Designing a nanobody against a MarR family regulator

A tyrosine on a β-strand marks this site, with a histidine on the neighbouring strand and a helix beginning at a proline close by. The protein is a MarR family winged helix-turn-helix transcriptional regulator from Hoylesella nanceiensis, possibly just one domain of it, and the binder is a 116-residue nanobody. Nothing here is measured at the bench: the structures are computed, and each outcome is judged by a prediction model's score for the interface.

The target sequence: MTYEQLKLERQLCFRLYTASRLTTQTYEPFLKQLGITYTQYLVLLVLWEKDDQPINDIGKTLLLGINTISPLIKRMEAQGLVARHNSDKDKRQQLVYLTPKGKEMKEKAAKIPGYM

The starting nanobody: QVQLQESGGGLVQAGGSLRLSCAASGNVGTIRYAGWYRQAPGKEREFVAGITDIGTNYADSVKGRFTISRDNAKNTVYLQMNSLKPEDTAVYYCAALFSGSTRWYWGQGTQVTVSS

Folding the sequences together gives this model.
């Protein structure tokens, strides 16, 4: 029995999934030259718009939970792209900010073609 | 007028040790971030080590060999470099970000040369 509502070509979620995959795949060669992953690039995009912000806010913007965003930030620290410090207002709140390498990466990333 | 001055570079045999210092002078606030970067001839500047209130981070290539530390009373940051290798040869720069500022400051650099 064929159900029209179950065909992949009629699924909005499948079309969104494939569009996302094609976008990511197109960016990968350029991001590899920069030494960063696509998800790391998204974190940089967030910080390039608003630096020095709580790790949870970055997670909310990217729709990532703390168990995903924390290891991502830690890896980016080891690459020298970002750093963390305790908030002056609330010492338990960690703020993430760009290092010079992270700031300089913006100029390199601006050369990525935007034709997608 | 903030100035960062590196010292402690020089020529050392492979397996040897050096200790770099970076002293901050001028009317500066508290160090929020201090870090060491290095640049070999013909290569891009790369992250070596960073220190904040939260802790320290190291590039994978130097973990276990280099130690970053700071003396807040002297506004000075140190990089202890042990088990040095010829590939550690570079100009080492310190960089700092102070509380209340978004401006990064750089030192002039100190040459480290590791011979076989």

Residues are numbered sequentially along each chain, with no antibody numbering scheme. The tyrosine is target Y97, and at the start binder Y33, L97 and W104 gather around it. Binder R32 and the CDR2 loop meet the stretch from target E77 to D88, while binder framework residues add contacts such as a salt bridge from E44 to target K108. Each candidate applies edits to the working design, the best nanobody so far.

1. What does I54Q/Y58F do in CDR2? Predicted binding is essentially unchanged, and the starting nanobody remains the working design. Binder I54 rests against target R84, H85 and Q94, whereas the more polar glutamine only grazes R84, N86 and Q94. Binder position 58 brushes target A78 with either ring. Binder T52 loses its hydrogen bond to the backbone of target R84, at no evident net cost.

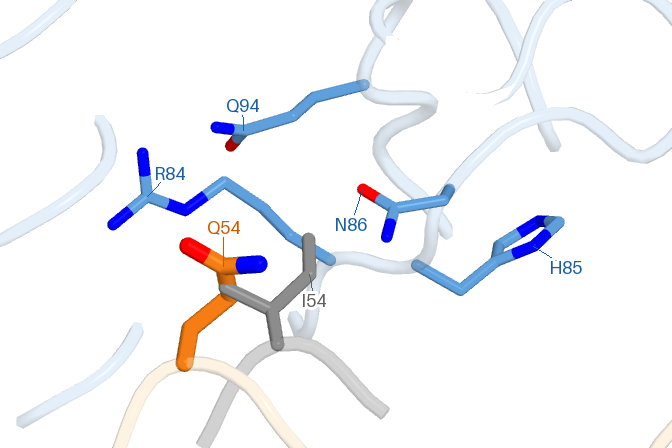
I54Q near target R84, H85, N86 and Q94, with the old side chain in gray, the new one in orange and target residues in blue. The close-ups each come from a single predicted structure, whose polar contacts are dashed; the discussion ignores those that don't recur across predictions.

2. How does R32H/Y58F fare? It brings a large predicted loss and is dropped, as the model cannot place the nanobody with confidence. In CDR1, binder R32 lies along target H85 and forms a salt bridge with target D88. Histidine is shorter and mostly uncharged, which makes it the likelier cause, although it is not tested alone.

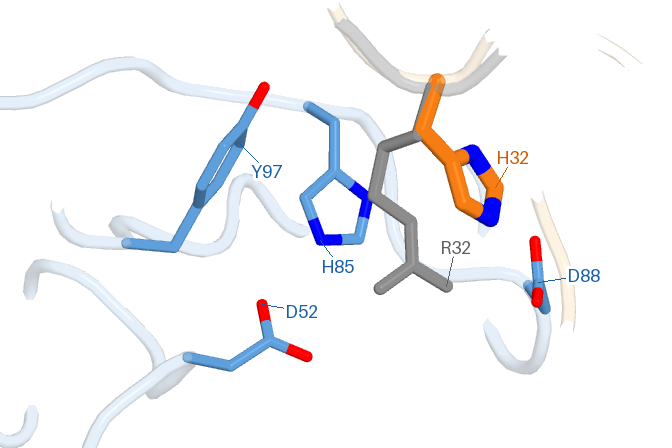
R32H laid onto the earlier design's pose, with target D52, H85, D88 and Y97.

3. What about Y58R/L97Y? This pair is far inferior by the score and is set aside. Binder L97, in CDR3, sits against target Y97, while binder Y58 only skims target A78. A larger ring could crowd the target's tyrosine, but there is no reliable pose to check, and the new arginine could also be responsible.

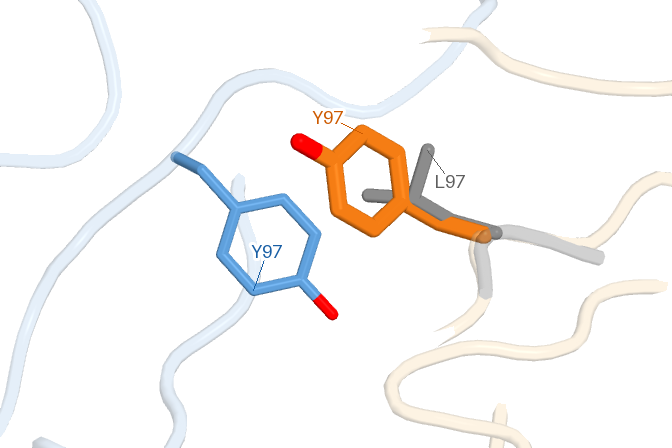
Binder edit L97Y beside target Y97.

4. What happens when Y33Q/W104T swaps two rings for smaller polar groups? Predicted binding is sharply reduced, no convincing complex emerges, and neither edit is kept. Binder Y33 covers target A83, Y97 and T99, and binder W104 spans target Y97, T99, P100 and K103. Removing both probably strips away too much of the surface that buries this patch.

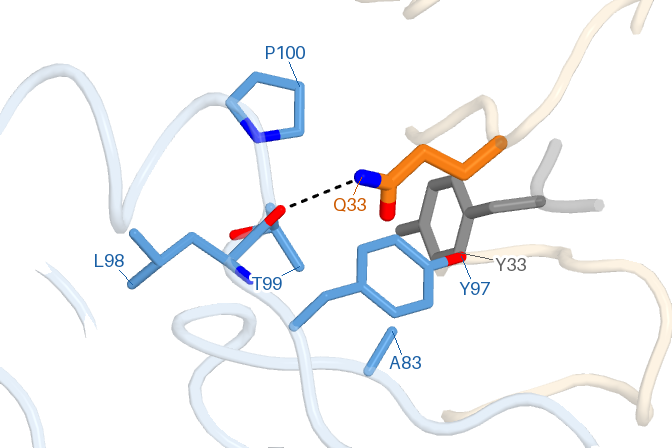
Y33Q among target A83, Y97, L98, T99 and P100.

5. And Y33W/N57D? The combination is predicted to be very harmful, so the working design stands. Tryptophan adds bulk where binder Y33 meets target A83, Y97 and T99, and aspartate puts a negative charge where binder N57 touches the acidic target E77. Either might explain why the model finds no dependable binding mode.

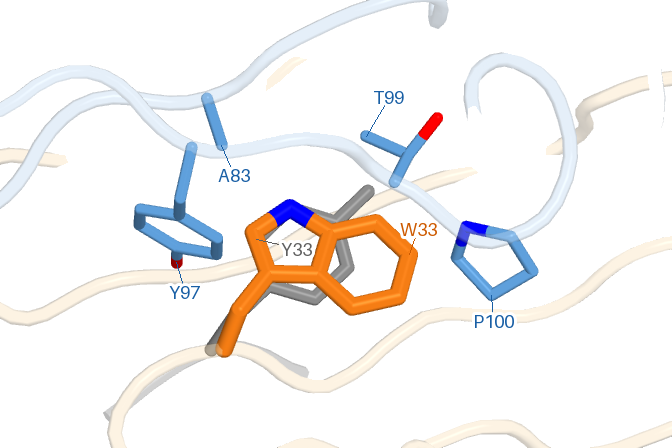
Y33W with target A83, Y97, T99 and P100.

6. How do two lysines, Y33K/Y58K, perform? They are predicted to diminish binding greatly and are discarded, with the nanobody's placement left uncertain. Lysine offers a flexible, charged chain where binder Y33 lays a flat ring against uncharged target residues. That seems a poor match, though the edit at binder 58, near target A78, may contribute.

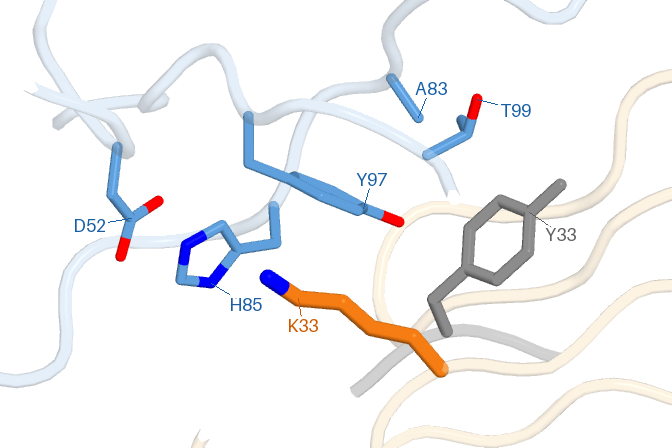
Y33K with target A83, H85, Y97 and T99 nearby.

7. What comes of R32V/Y33M in CDR1? The result is a steep predicted loss with no trustworthy pose, and the pair goes no further. Valine cannot reproduce binder R32's salt bridge to target D88, and methionine lacks the ring that binder Y33 sets against target Y97. Their separate costs are unknown.

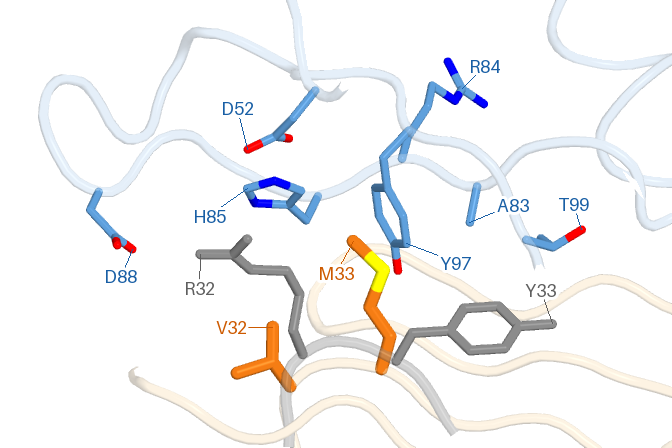
R32V/Y33M overlaid on the earlier design's pose, near target H85, D88, Y97 and T99.

8. What is the effect of I54L/Y58F? Predicted binding is improved, and this becomes the working design. Binder L54 meets the same target R84, H85 and Q94 as isoleucine does, and F58 still just brushes target A78. Binder R32 gains contact with target Y97, while T52 loses its bond to the target R84 backbone. Candidate 1 differs only in having glutamine at 54, so leucine appears to suit this surface better, though Y58F may share the credit.

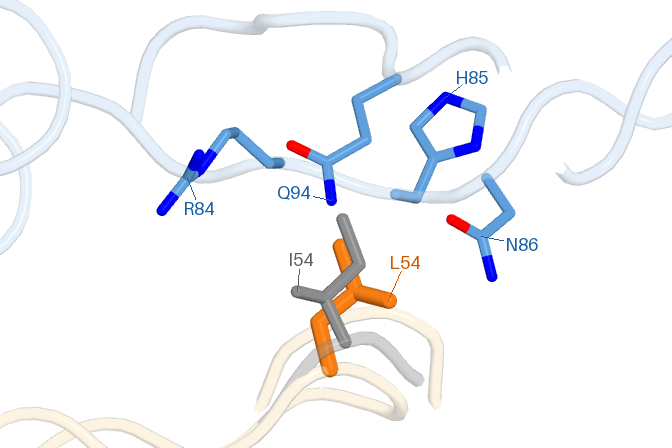
I54L beside target R84, H85, N86 and Q94.

9. Where does R32L/F58Q lead? To a large predicted loss, so it is not adopted. Binder R32 now stretches across target H85 and Y97, and arginine's long chain and flat charged tip suit such rings in a way leucine may not. Binder F58 has little contact with the target, but without a credible pose its replacement cannot be cleared.

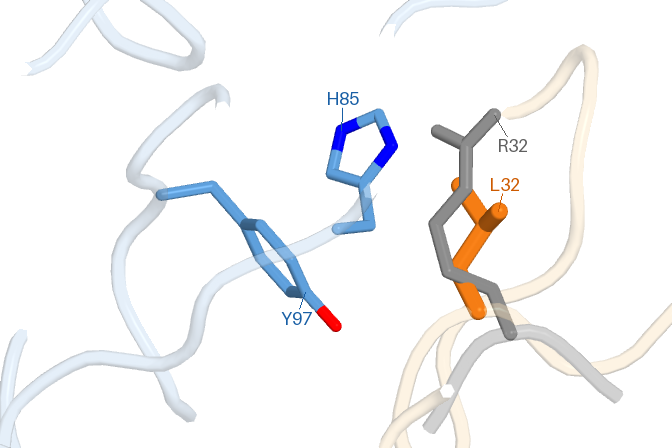
R32L next to target H85 and Y97.

10. How does CDR2 respond to L54P/F58G? The candidate is much inferior by the score and is left behind, its docking unresolved. Binder L54's contacts with target R84, H85 and Q94 are at stake, but so is the nanobody's own shape. Proline restricts the backbone and glycine loosens it, so either might distort the loop.

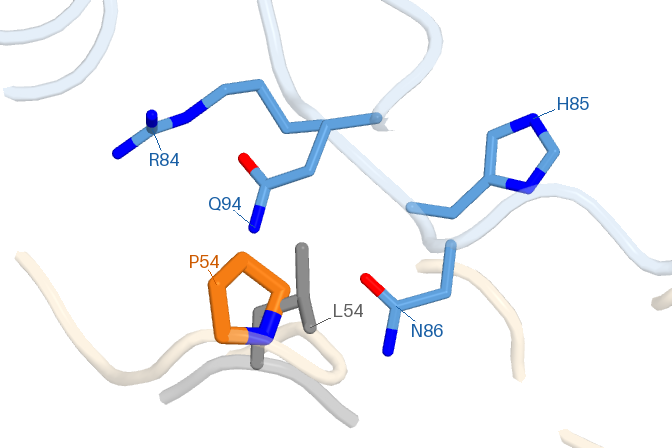
L54P with target R84, H85, N86 and Q94.

11. What does N57D do by itself? It is predicted to be severely harmful and is rejected, since the model no longer settles on a pose. Binder N57 lies against target E77. Aspartate is nearly the same size but negatively charged, so repulsion is the natural inference. This edit alone could account for candidate 5.

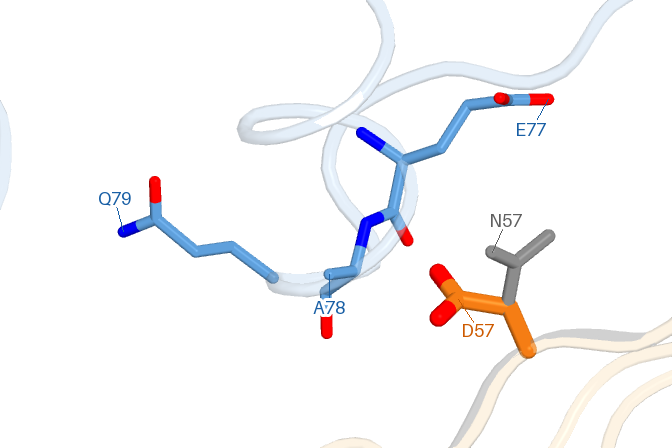
N57D superimposed on the earlier design's pose, beside target E77, A78 and Q79.

12. What about W104Y in CDR3? This is a large predicted gain, and it joins the working design. The tyrosine gives up tryptophan's contact with target Y97, keeps T99, P100 and K103, and adds a hydrogen bond to the backbone of target L98. Elsewhere, binder Y33 trades target A83 for P100, binder N57 bonds to the backbone of target E77, and binder F47 leaves target Q79. The smaller ring and its hydroxyl seem to let the whole interface settle differently.

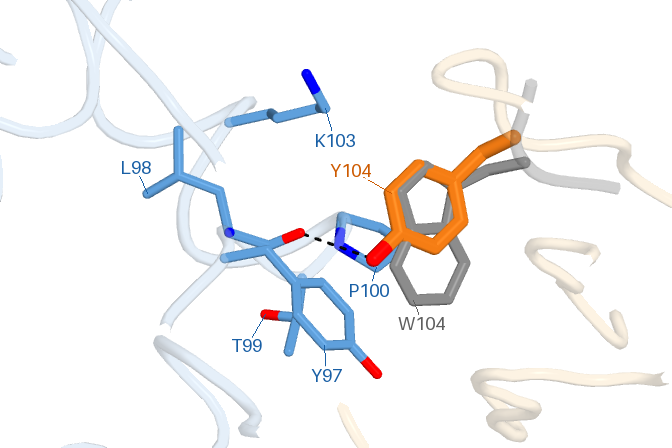
W104Y among target Y97, L98, T99, P100 and K103.

13. How does T52D play out in CDR2? Predicted binding is reduced, and threonine stays. Binder T52 only grazes target A83, R84 and Y97, whereas aspartate presses against A83 and R84 and bonds to the R84 backbone. However, it also brings a negative charge near target E77. Binder N57's bond to E77 disappears, as does Y33's contact with target P100. Repulsion plausibly outweighs the gains, which include a backbone hydrogen bond between binder R32 and target Y97.

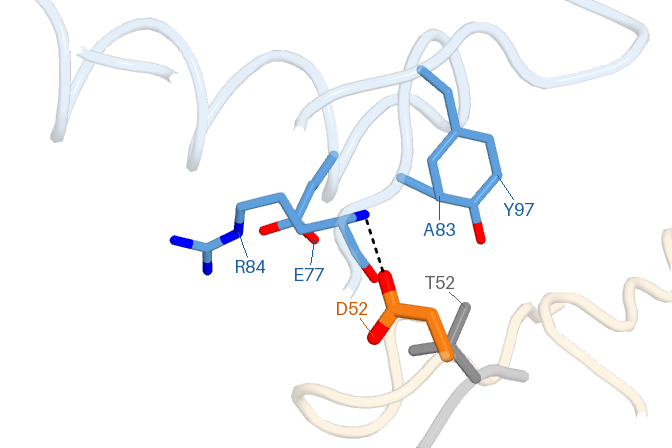
Binder edit T52D with target E77, A83, R84 and Y97.

14. And Y33I on its own? It is predicted to diminish binding and is not retained. Isoleucine touches target A83 and Y97 but misses T99 and P100, and binder R32 comes away from target Y97. New polar links form, from binder R32 to target D88 and from binder T52 and D53 to the target backbone. They apparently cannot make up for the coverage the ring provides.

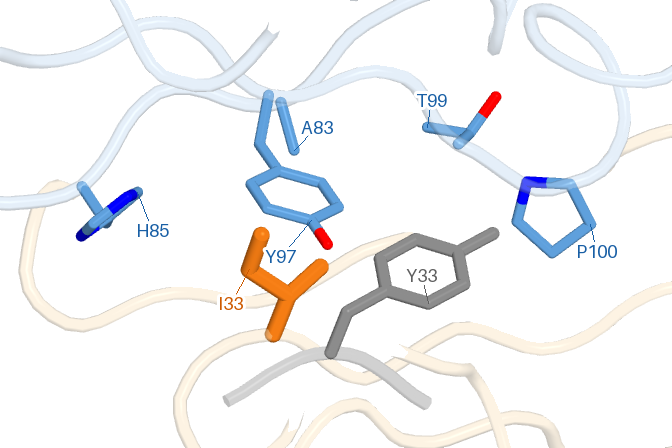
Y33I near target A83, H85, Y97, T99 and P100.

15. What follows from the CDR3 charge reversal R103E? It is predicted to be harmless but no real help, so the working design is unaltered. Neither side chain at binder 103 keeps up a contact with the target, which fits the indifference. The one addition is remote, as binder L54 picks up target H85.

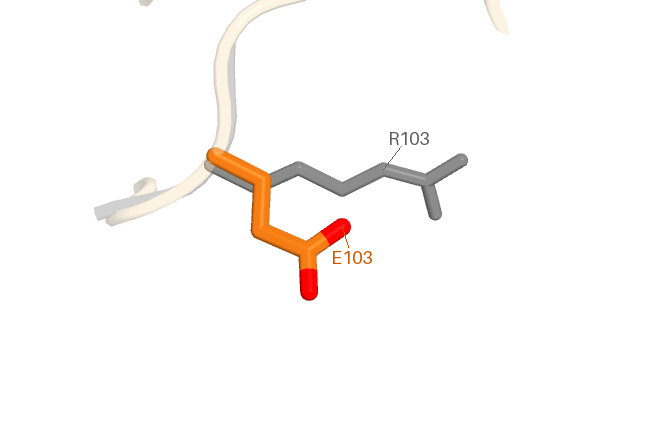
R103E, with no target residue close enough to be drawn.

16. How does L54I/Y104L compare? Predicted binding is drastically reduced, the pose becomes unreliable, and both edits are dropped. Binder L54 rests on target R84, and isoleucine there is compatible with the starting complex. Suspicion therefore falls mainly on leucine at binder 104, which has neither a ring for target T99, P100 and K103 nor a hydroxyl for the L98 backbone.

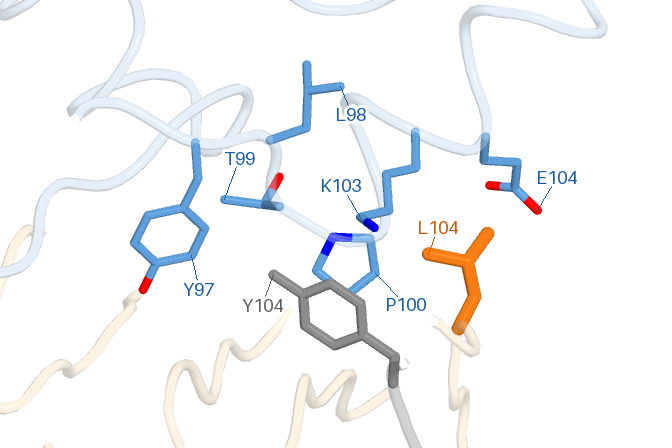
Y104L beside target L98, T99, P100 and K103.

17. What does G55A/R103E bring? The pair is predicted to boost binding, and both edits enter the working design. In CDR2, binder A55 lightly touches target E77, where glycine has no lasting contact, and binder N57 gains target A78. Binder E103 still stays clear of the target. Since R103E alone is neutral, G55A is the probable source of the gain, perhaps by steadying the loop.

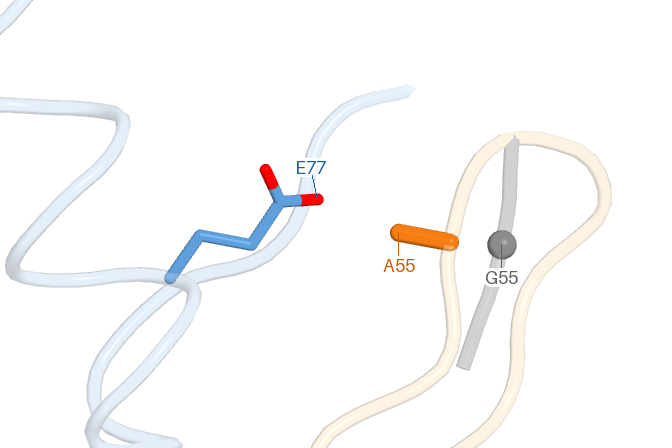
G55A next to target E77.

18. What happens with L97P/Y104F in CDR3? It is far inferior by the score and is not taken up. Binder F104 touches target Y97, T99, P100 and K103 but loses the hydrogen bond to the L98 backbone. Binder P97 hardly reaches target Y97, which leucine contacts well, and binder R32 loses both target H85 and Y97. The missing hydroxyl and the proline are both plausible causes.

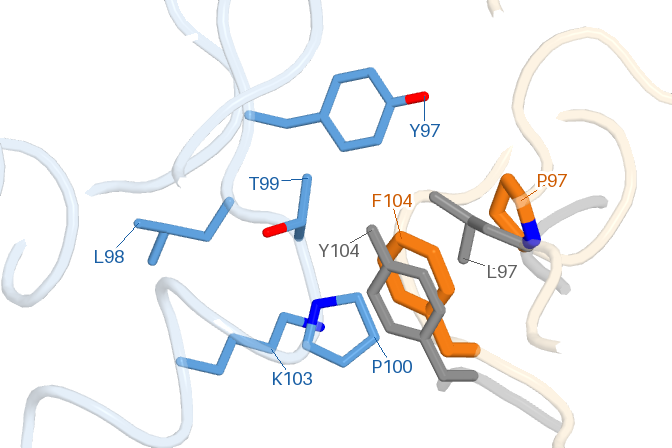
L97P/Y104F with target Y97, L98, T99, P100 and K103.

19. What does Y33W do alone? It gives a large predicted loss, and tyrosine stays. The tryptophan touches the same target Y97, T99 and P100, and binder Y37 even gains a hydrogen bond to the backbone of target K101. These contacts do not explain the outcome.

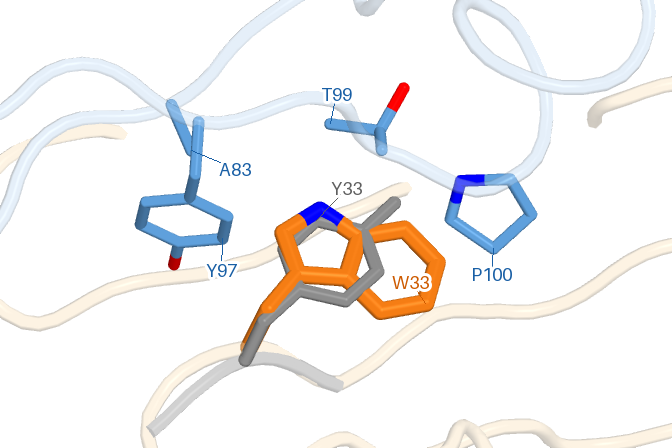
Y33W among target A83, Y97, T99 and P100.

The best design overall is candidate 17, which carries I54L/G55A/Y58F/R103E/W104Y. It is far superior to the start by the score, and its interface is predicted with confidence.

Its sequence: QVQLQESGGGLVQAGGSLRLSCAASGNVGTIRYAGWYRQAPGKEREFVAGITDLATNFADSVKGRFTISRDNAKNTVYLQMNSLKPEDTAVYYCAALFSGSTEYYWGQGTQVTVSS

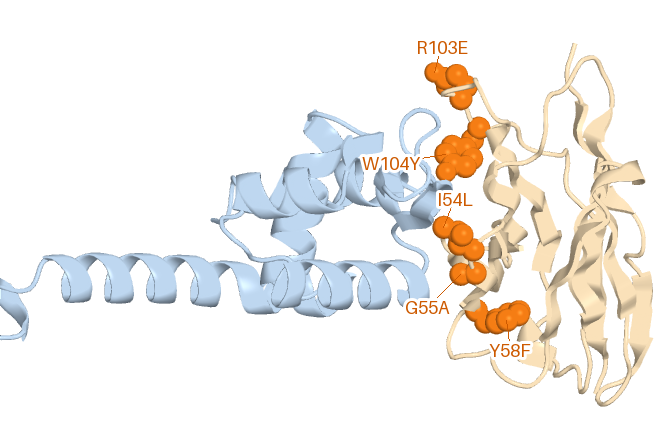
The whole final complex, with the target in pale blue, the binder in pale orange and side chains that differ from the start as orange spheres.

For this target, the predictions favor close coverage of target Y97 through P100. Tyrosine at binder 104 gives the clearest gain, lying against target T99, P100 and K103 while bonding to the L98 backbone. Binder 33 also does best as tyrosine, with both the smaller isoleucine and the larger tryptophan predicted to bind less well. Binder R32 and L97 complete the group around target Y97 and look worth keeping, although their replacements are tested only in pairs.

In CDR2, the predictions favor leucine at binder 54 against target R84 and H85, probably alanine at 55, and neutral asparagine at 57 to bond with the target E77 backbone. The binder's framework adds untested support: Y37 and W106 against target P100, F47 against target G80 and K101, and salt bridges from E44 to target K108 and from R45 to target E104. Binder 103 accepts either charge.

The predictions argue against aspartate at binder 52 or 57, near target E77, and against giving up the rings at binder 33 and 104. They also suggest caution with proline in the contacting loops, and with assuming that extra hydrogen bonds alone make a better design.